Engineer: The target is an AlpA family transcriptional regulator from Pseudomonadota.

Target sequence: MHSAVYLSDTAIAQRFQVSRATVWRWTRSVAFPKPIKLSVGCTRWRLADIEAWEQTRNTPGRRR

Starting antibody Fv, each chain numbered sequentially: VH: EVKLDETGGGLVQPGRPMKLSCVASGFDFLDYLMNWVRQSPEKGLEWVAQIQSEDDDSETYYSDSVKGRFTISRDDSKSSVYLQMNNLRVEDMGIYYCTGIQFPDAYWGQGTSVTVSS VL: DVVMTQTPLSLPVSLGDQASISCRSSQSLVLSDGYINLRWYLQKPGQSPKVLIYKVSNRYSGVPDRFSGSGSGTDFTLKISRVEAEDLGVYFCSQSRNPLITFGGGTKLEIK

Structure prediction before any mutation:
Amino acid sequence: MHSAVYLSDTAIAQRFQVSRATVWRWTRSVAFPKPIKLSVGCTRWRLADIEAWEQTRNTPGRRR
Amino acid sequence: EVKLDETGGGLVQPGRPMKLSCVASGFDFLDYLMNWVRQSPEKGLEWVAQIQSEDDDSETYYSDSVKGRFTISRDDSKSSVYLQMNNLRVEDMGIYYCTGIQFPDAYWGQGTSVTVSS
Amino acid sequence: DVVMTQTPLSLPVSLGDQASISCRSSQSLVLSDGYINLRWYLQKPGQSPKVLIYKVSNRYSGVPDRFSGSGSGTDFTLKISRVEAEDLGVYFCSQSRNPLITFGGGTKLEIK
């Protein structure tokens, strides 16, 4: 059984070298993982979901 | 199909200004943080400046060596990024690359040469 | 500021040799989530840098499997199992922490 790790929008932005605004723009797309509200005012993404999405971006040359 | 095309380099005297341009195609320009990176024999590759998208109010960041002299800007409708270089010094000479980095990709243009000489 | 130090500065080889290039950072490159944004580039004469390796060990598309990256924390290595003529040029490591990007000083891979 693995511990869940959660990422903030800032952590995702650093990870993928994008702005926080881009992270939220991606969140509105179907392909990007949806965040989880852990508490009021605390919205996070599961690391496992982000890692799975990251693997889909390892298909270079196609981003449609 | 990704292309970054830098222009505007050349010979300039110390103390004078120069403006570089970069036109991008083949990727989602709005989603990229755009950078200028320069290369010289003495210092190798050196990051110069970064600009965020217009959705982030085009926030800008500069290396200490160029703060107050250089201005990065972008026009997302033209997929273009610019570098206004004022009060150029000999130490600023080199090849200037426009780059867009976003995991896993790192796109670089061909570079434009800036020679600072009296 | 993160300083990236590459060794050696020049690496003379014969074709077919194994080559190993070291990159050391002045501080840990591990982000708060355990992620490491470390890339290796090759710059051939007259060209701009091209990505070889991202995320420490992942080969970019089209990069031959004779290139391998490894490392953790502050110490990173690029290995070429059998050097070919098209591998000659200058190798750079780089790290990214927005907005900061820093590069190693380069390692010139050249024929003995």
């Amino acid at each position: 059984m693995h511990s869940a790790v959660y990422l903030s929008d800032t952590a995702i932005a650093q990870r993928f070298q994008v702005s926080r605004a881009t992270v939220w723009r991606w969140t509105r797309s179907v392909a990007f993982p949806k965040p989880i509200k852990l508490s009021v005012g605390c919205t996070r993404w599961r690391l496992a979901d982000i890692e799975a999405w990251e693997q889909t971006r390892n298909t270079p040359g196609r981003r449609r | 199909e990704v292309k970054l095309d830098e222009t505007g380099g050349g010979l300039v005297q110390p103390g004078r200004p120069m403006k570089l341009s970069c036109v991008a195609s083949g990727f989602d320009f709005l989603d990229y943080l755009m950078n200028w990176v320069r290369q010289s024999p003495e210092k190798g590759l050196e990051w110069v400046a970064q600009i965020q998208s217009e959705d982030d109010d085009s926030e800008t960041y500069y290396s200490d060596s160029v703060k107050g002299r250089f201005t990065i800007s972008r026009d997302d409708s033209k997929s273009s990024v610019y570098l206004q270089m004022n009060n150029l010094r000999v130490e600023d000479m080199g090849i200037y690359y426009c780059t867009g980095i976003q995991f896993p990709d790192a796109y670089w243009g061909q570079g434009t040469s800036v020679t600072v000489s009296s | 500021d993160v300083v990236m130090t590459q060794t050696p500065l020049s690496l003379p080889v014969s074709l077919g040799d194994q080559a190993s290039i070291s990159c050391r950072s002045s501080q840990s490159l591990v982000l708060s989530d355990g992620y490491i944004n470390l890339r290796w580039y090759l710059q051939k004469p007259g060209q701009s840098p091209k990505v070889l390796i991202y995320k420490v060990s992942n080969r970019y598309s089209g990069v031959p499997d004779r290139f391998s990256g490894s490392g953790s924390g502050t110490d990173f290595t690029l290995k070429i199992s059998r050097v070919e003529a098209e591998d000659l040029g200058v190798y750079f490591c780089s790290q990214s922490r927005n907005p900061l990007i820093t590069f190693g000083g380069g390692t010139k891979l050249e024929i003995k």

All structures and binding effects here are computed, not measured.

How does tyrosine in place of VL Ser61, which rests against target Pro60, change affinity?

Analyst: It probably raises it, and this mutant becomes the incumbent. The tyrosine still meets Pro60, and the VH Phe103 backbone gains a hydrogen bond to target Gln17. An aromatic ring plausibly covers proline better than serine can.

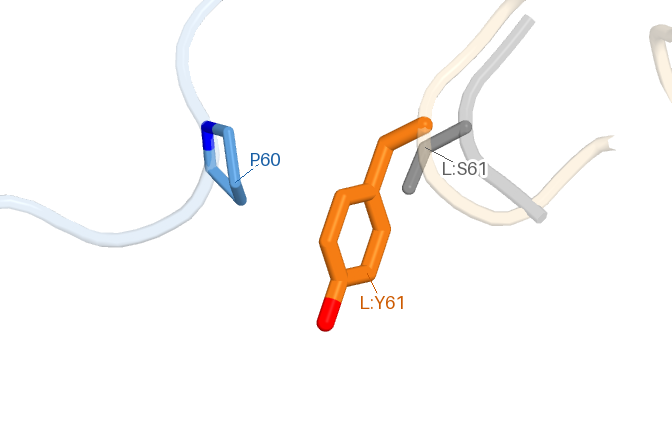
Tyrosine (orange) in place of VL Ser61 (gray), with target Pro60 (blue). Dashes in these pictures mark polar contacts in a single prediction; a bond that most other predictions lack is treated as absent in the text.

Engineer: VH Asp31 contacts target Thr22, Arg25 and Trp26, VH Gln102 meets Val18 and Trp26, and VL Arg39 hydrogen-bonds to Gln17. Is binding preserved with serine, threonine and serine in their respective places?

Analyst: No, predicted binding falls sharply, and no reliable complex emerges. The shorter side chains may not reach their partners, but no single mutation can be blamed.

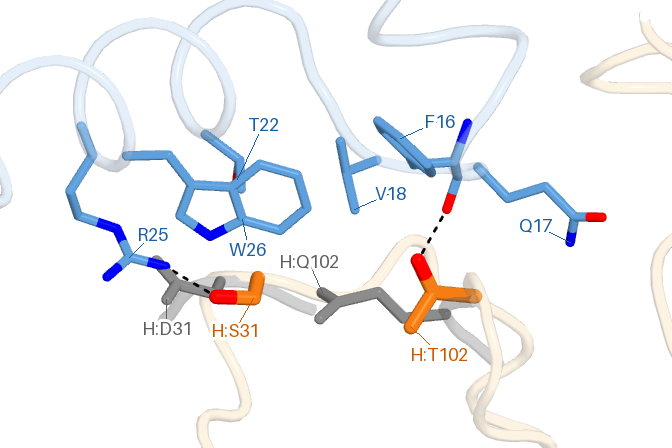
Serine and threonine replacing VH Asp31 and Gln102, near target Val18, Arg25 and Trp26.

Engineer: Asparagine goes in place of VH Asp56, serine of VL Tyr35 and threonine of VL Ser96. The originals touch target Ser19, Arg15 and Gln17, respectively. Where does this mutant stand?

Analyst: Ahead in the predictions, so all three carry forward. VH Asn56 lies against target Ser19 and Ala21, hydrogen-bonding to the latter's backbone. VL Ser35 only grazes target Arg15, which VL Asp33 now leans on, and VL Thr96 touches target Gln17 without the former hydrogen bond. Their contributions cannot be separated.

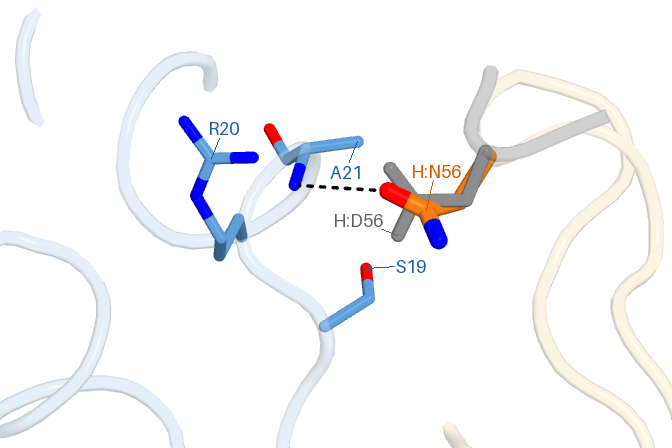
Asparagine replacing VH Asp56, near target Ser19 and Ala21.

Engineer: VL Tyr61 now contacts target Asn58 and Pro60. Does glutamine in its place improve affinity?

Analyst: No, predicted affinity drops. Glutamine finds no lasting partner, and neighboring contacts with target Arg57 and Asn58 disappear, suggesting the ring steadies this region.

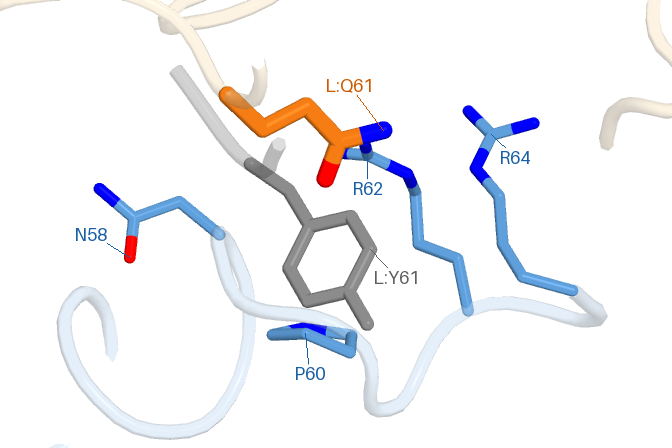
Glutamine replacing VL Tyr61, near target Asn58 and Pro60.

Engineer: How does affinity change with serine in place of that same VL Tyr61, plus glutamate in place of VH Leu30, which touches target Arg25?

Analyst: It probably falls. The serine makes no stable contact, and the glutamate bonds to Arg25 through its backbone, without a salt bridge. Undoing the helpful tyrosine likely contributes.

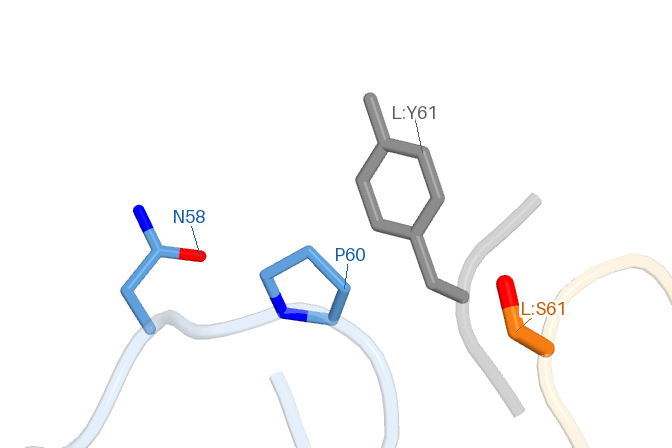
Serine replacing VL Tyr61, near target Asn58 and Pro60.

Engineer: VH Leu33 covers target Gln17, Val18 and Ser19, VH Ser53 grazes Ser19 and Arg25, and VL Tyr54 hydrogen-bonds to Asn58. Is binding preserved with histidines in place of the first two and glutamate in place of the third?

Analyst: No, it is predicted to be much weaker, with no dependable pose. The histidines may crowd the surface around target Ser19, though that is conjecture.

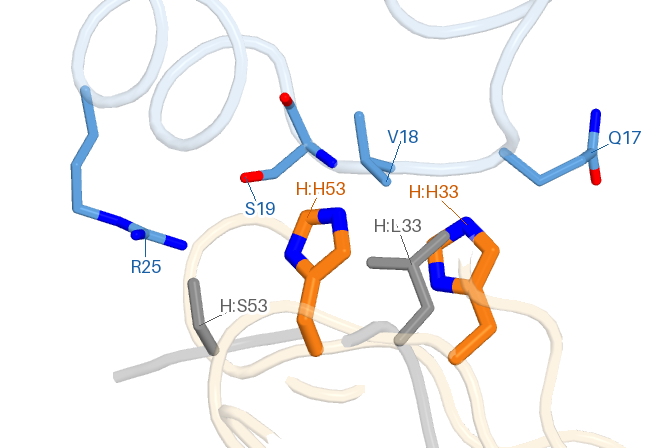
Histidines replacing VH Leu33 and Ser53, near target Gln17, Ser19 and Arg25.

Engineer: VL Asn98 touches target Gln17 and bonds through its backbone to Gln14. Where does tyrosine in its place leave the design?

Analyst: Behind the incumbent in predicted binding. The ring rests on target Gln14 without that bond, and VL Asn37 loses its hydrogen bond to target Gln17. Extra bulk may disturb this polar network.

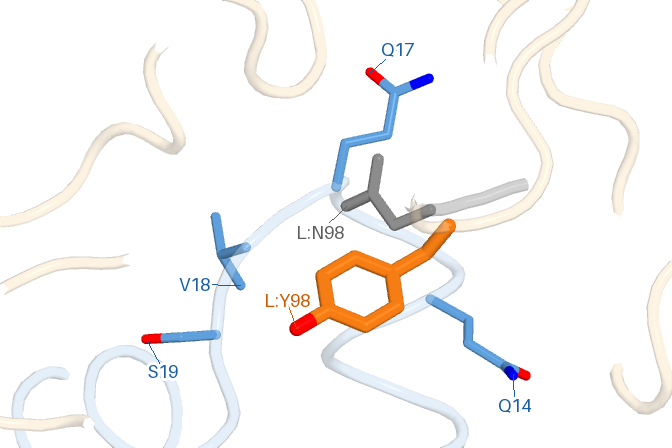
Tyrosine replacing VL Asn98, near target Gln14 and Gln17.

Engineer: Does asparagine in place of VL Ser35, which just brushes target Arg15, improve affinity?

Analyst: No, computed affinity drops steeply. Asparagine presses against Arg15, while VH Leu30 and Asn56 lose contact with target Arg25 and Ala21, respectively. Closer packing here may tilt the binder, but the contacts do not explain so large a loss.

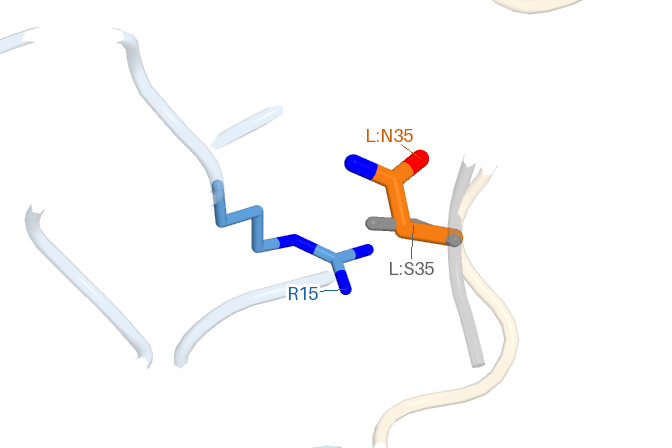
Asparagine replacing VL Ser35, near target Arg15.

Engineer: VH Leu30 leans on target Arg25, and VH Ser53 scarcely reaches Ser19 and Arg25. How do aspartate and asparagine in their respective places change affinity?

Analyst: They probably raise it, and both join the incumbent. VH Asp30 forms salt bridges with target Arg25 and Arg64, VH Asn53 hydrogen-bonds to target Ser19 and Thr22, and VH Asp28 also engages Arg64. Charge pairing and longer polar reach could both help, though neither is isolated.

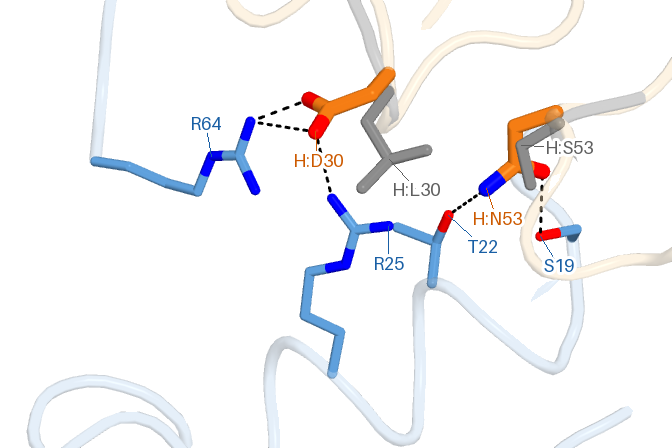
Aspartate and asparagine replacing VH Leu30 and Ser53, near target Ser19, Thr22, Arg25 and Arg64.

Engineer: VH Tyr107 contacts target Pro60 and Gly61, VL Asn37 bonds to Gln14, Arg15 and Gln17, and VL Asn98 to Gln14. Is binding preserved with tryptophan, proline and glutamine in their respective places?

Analyst: No, modelled binding is greatly reduced and the pose shifts. Tryptophan and proline hold no steady contacts, and glutamine only skims target Gln17. Proline's inability to donate hydrogen bonds may be one cause.

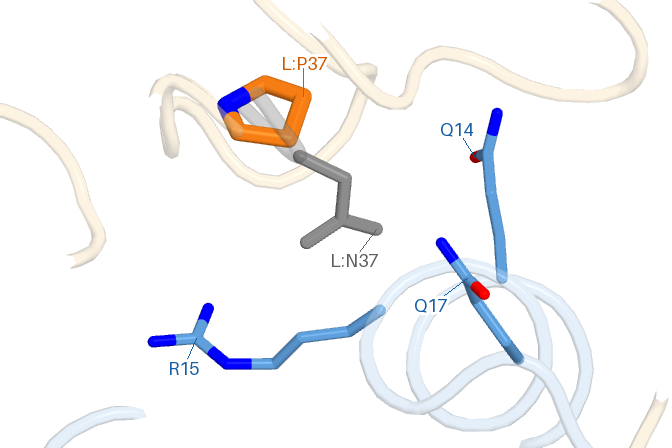
Proline replacing VL Asn37, near target Gln14, Arg15 and Gln17.

Engineer: Where does the design stand with serine in place of VH Ile101, which hardly meets target Gln17?

Analyst: Far behind, by prediction. Serine's contact is equally faint, but VH Asp28 and Asp30 lose interactions with target Arg64. Isoleucine may support the loops from within.

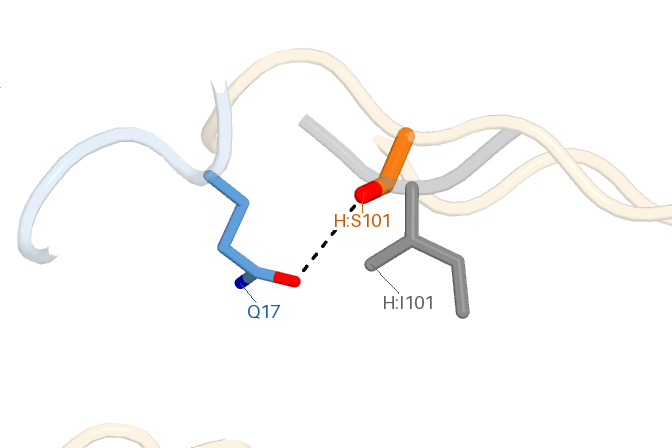
Serine replacing VH Ile101, near target Gln17.

Engineer: VH Asp105 pairs with target Arg63, while VL Lys55 pairs with target Glu54 near the like-charged Arg15. Do valine and glutamine in their respective places improve affinity?

Analyst: No, expected affinity falls heavily. Valine has no stable partner, and glutamine only brushes Arg15 and Glu54. Losing the salt bridges apparently outweighs any relief from repulsion.

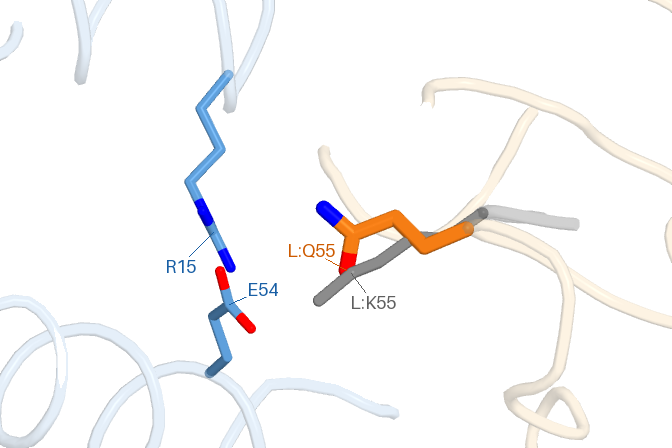
Glutamine replacing VL Lys55, near target Arg15 and Glu54.

Engineer: How does proline in place of VH Leu33, which covers target Gln17 through Ser19, change affinity?

Analyst: It probably lowers it greatly. Proline merely grazes Gln17, and VH Asp30 and Asp31 lose their salt bridges to target Arg64. It likely removes packing and distorts the loop.

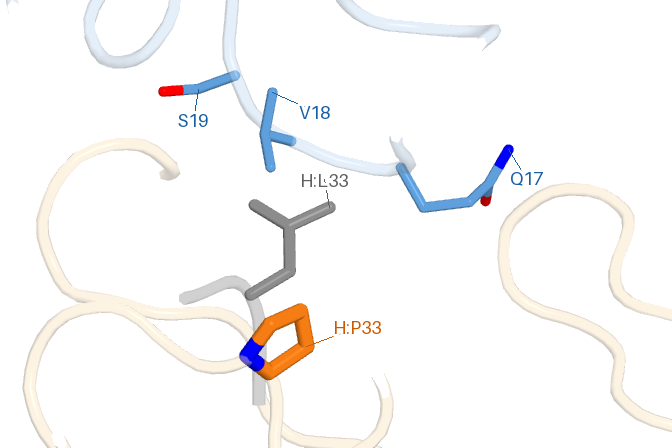
Proline replacing VH Leu33, near target Gln17, Val18 and Ser19.

Engineer: VL Leu31 touches target Gln14, and VL Asp33 touches target Leu7 and pairs with Arg15. Is binding preserved with lysine and phenylalanine in their respective places?

Analyst: No, predicted binding is far weaker, and the binder's placement is uncertain. Removing an acid while adding positive charge plausibly suits Arg15 poorly.

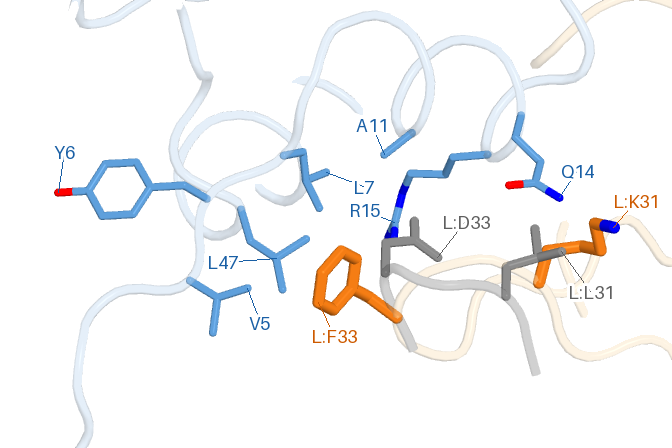
Lysine and phenylalanine replacing VL Leu31 and Asp33, near target Leu7, Gln14 and Arg15.

Engineer: VH Asp28 engages target Arg63 and Arg64, VH Asp31 engages Thr22, Arg25, Trp26 and Arg64, and VH Phe103 meets Phe16, Gln17 and Glu54. Where do tyrosine, leucine and lysine in their respective places leave the design?

Analyst: Far behind in computed binding, without a trustworthy structure. Lost salt bridges and lost aromatic packing could each matter.

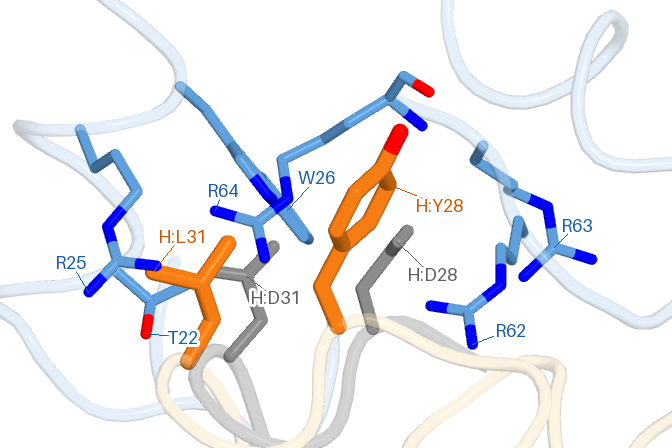
Tyrosine and leucine replacing VH Asp28 and Asp31, overlaid on the incumbent's pose near target Arg25 and Arg64.

Engineer: The VH Phe27 backbone bonds to target Arg62, VH Phe103 pairs backbones with target Phe16, and VL Tyr60 skims target Pro60. Do isoleucine, proline and phenylalanine in their respective places improve affinity?

Analyst: No, predicted affinity drops sharply, with no convincing complex. Proline lacks both an aromatic ring and a backbone amide hydrogen, making it a suspect, though the other mutations may contribute.

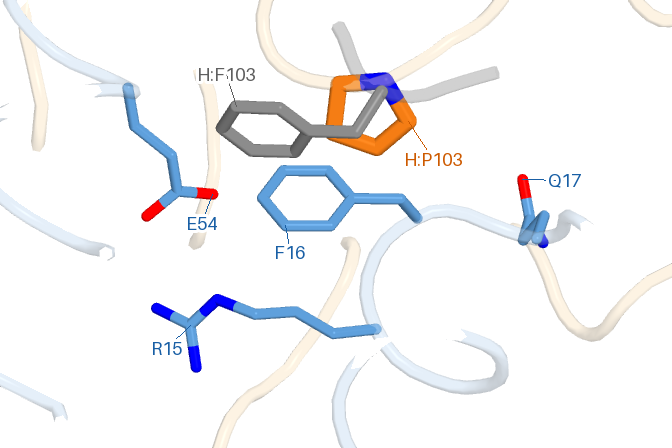
Proline replacing VH Phe103, near target Phe16 and Glu54.

Engineer: How does methionine in place of VH Leu33, against target Gln17 through Ser19, change affinity?

Analyst: It probably lowers it. Methionine keeps Gln17 and Val18 but misses Ser19, and VH Asp30 loses its bridge to target Arg64. Leucine's branched shape seems to fit better than either methionine or proline.

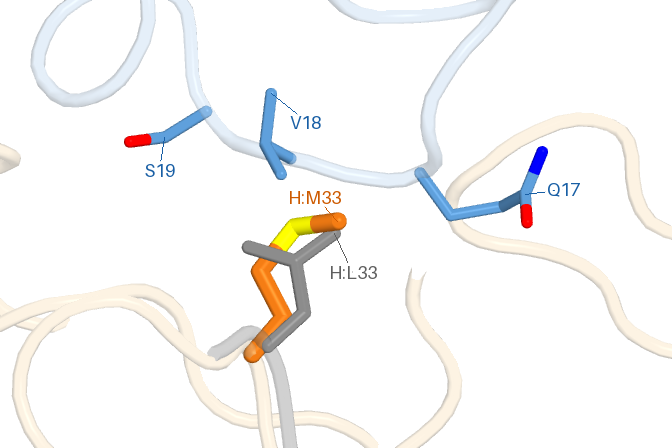
Methionine replacing VH Leu33, near target Gln17, Val18 and Ser19.

Engineer: Which design is best overall?

Analyst: The incumbent with VH Asp30, Asn53 and Asn56 and VL Ser35, Tyr61 and Thr96, predicted to bind far better than the start: VH: EVKLDETGGGLVQPGRPMKLSCVASGFDFDDYLMNWVRQSPEKGLEWVAQIQNEDNDSETYYSDSVKGRFTISRDDSKSSVYLQMNNLRVEDMGIYYCTGIQFPDAYWGQGTSVTVSS VL: DVVMTQTPLSLPVSLGDQASISCRSSQSLVLSDGSINLRWYLQKPGQSPKVLIYKVSNRYYGVPDRFSGSGSGTDFTLKISRVEAEDLGVYFCSQTRNPLITFGGGTKLEIK

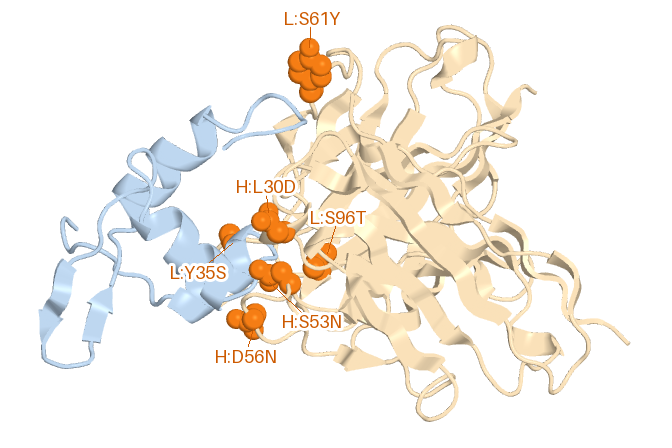
The final complex, target pale blue and binder pale orange, with mutated side chains as orange spheres.

Engineer: What does this target want from a binder?

Analyst: The predictions favor acids facing its arginines: VH Asp28, Asp30, Asp31 and Asp55 around target Arg25 and Arg64, VH Asp105 at Arg63, and VL Asp33 at Arg15. VL Lys55 complements target Glu54.

They also favor fitted packing, with VH Leu33 across target Gln17 through Ser19, VH Phe103 at Phe16, and VL Tyr61 on Pro60. Hydrogen bonds come from compact polar residues: VH Asn53 and Asn56 along target Ser19 through Thr22, and VL Asn37 and Asn98 around Gln14.

They disfavor stripping salt bridges, putting proline at these contacts, enlarging VL Ser35 or Asn98, and swapping the seemingly idle VH Ile101 for serine. The packing preferences at VH Leu33 and VL Tyr61 rest on single mutations, whereas the charge preferences come from combined ones and are less certain for any one position.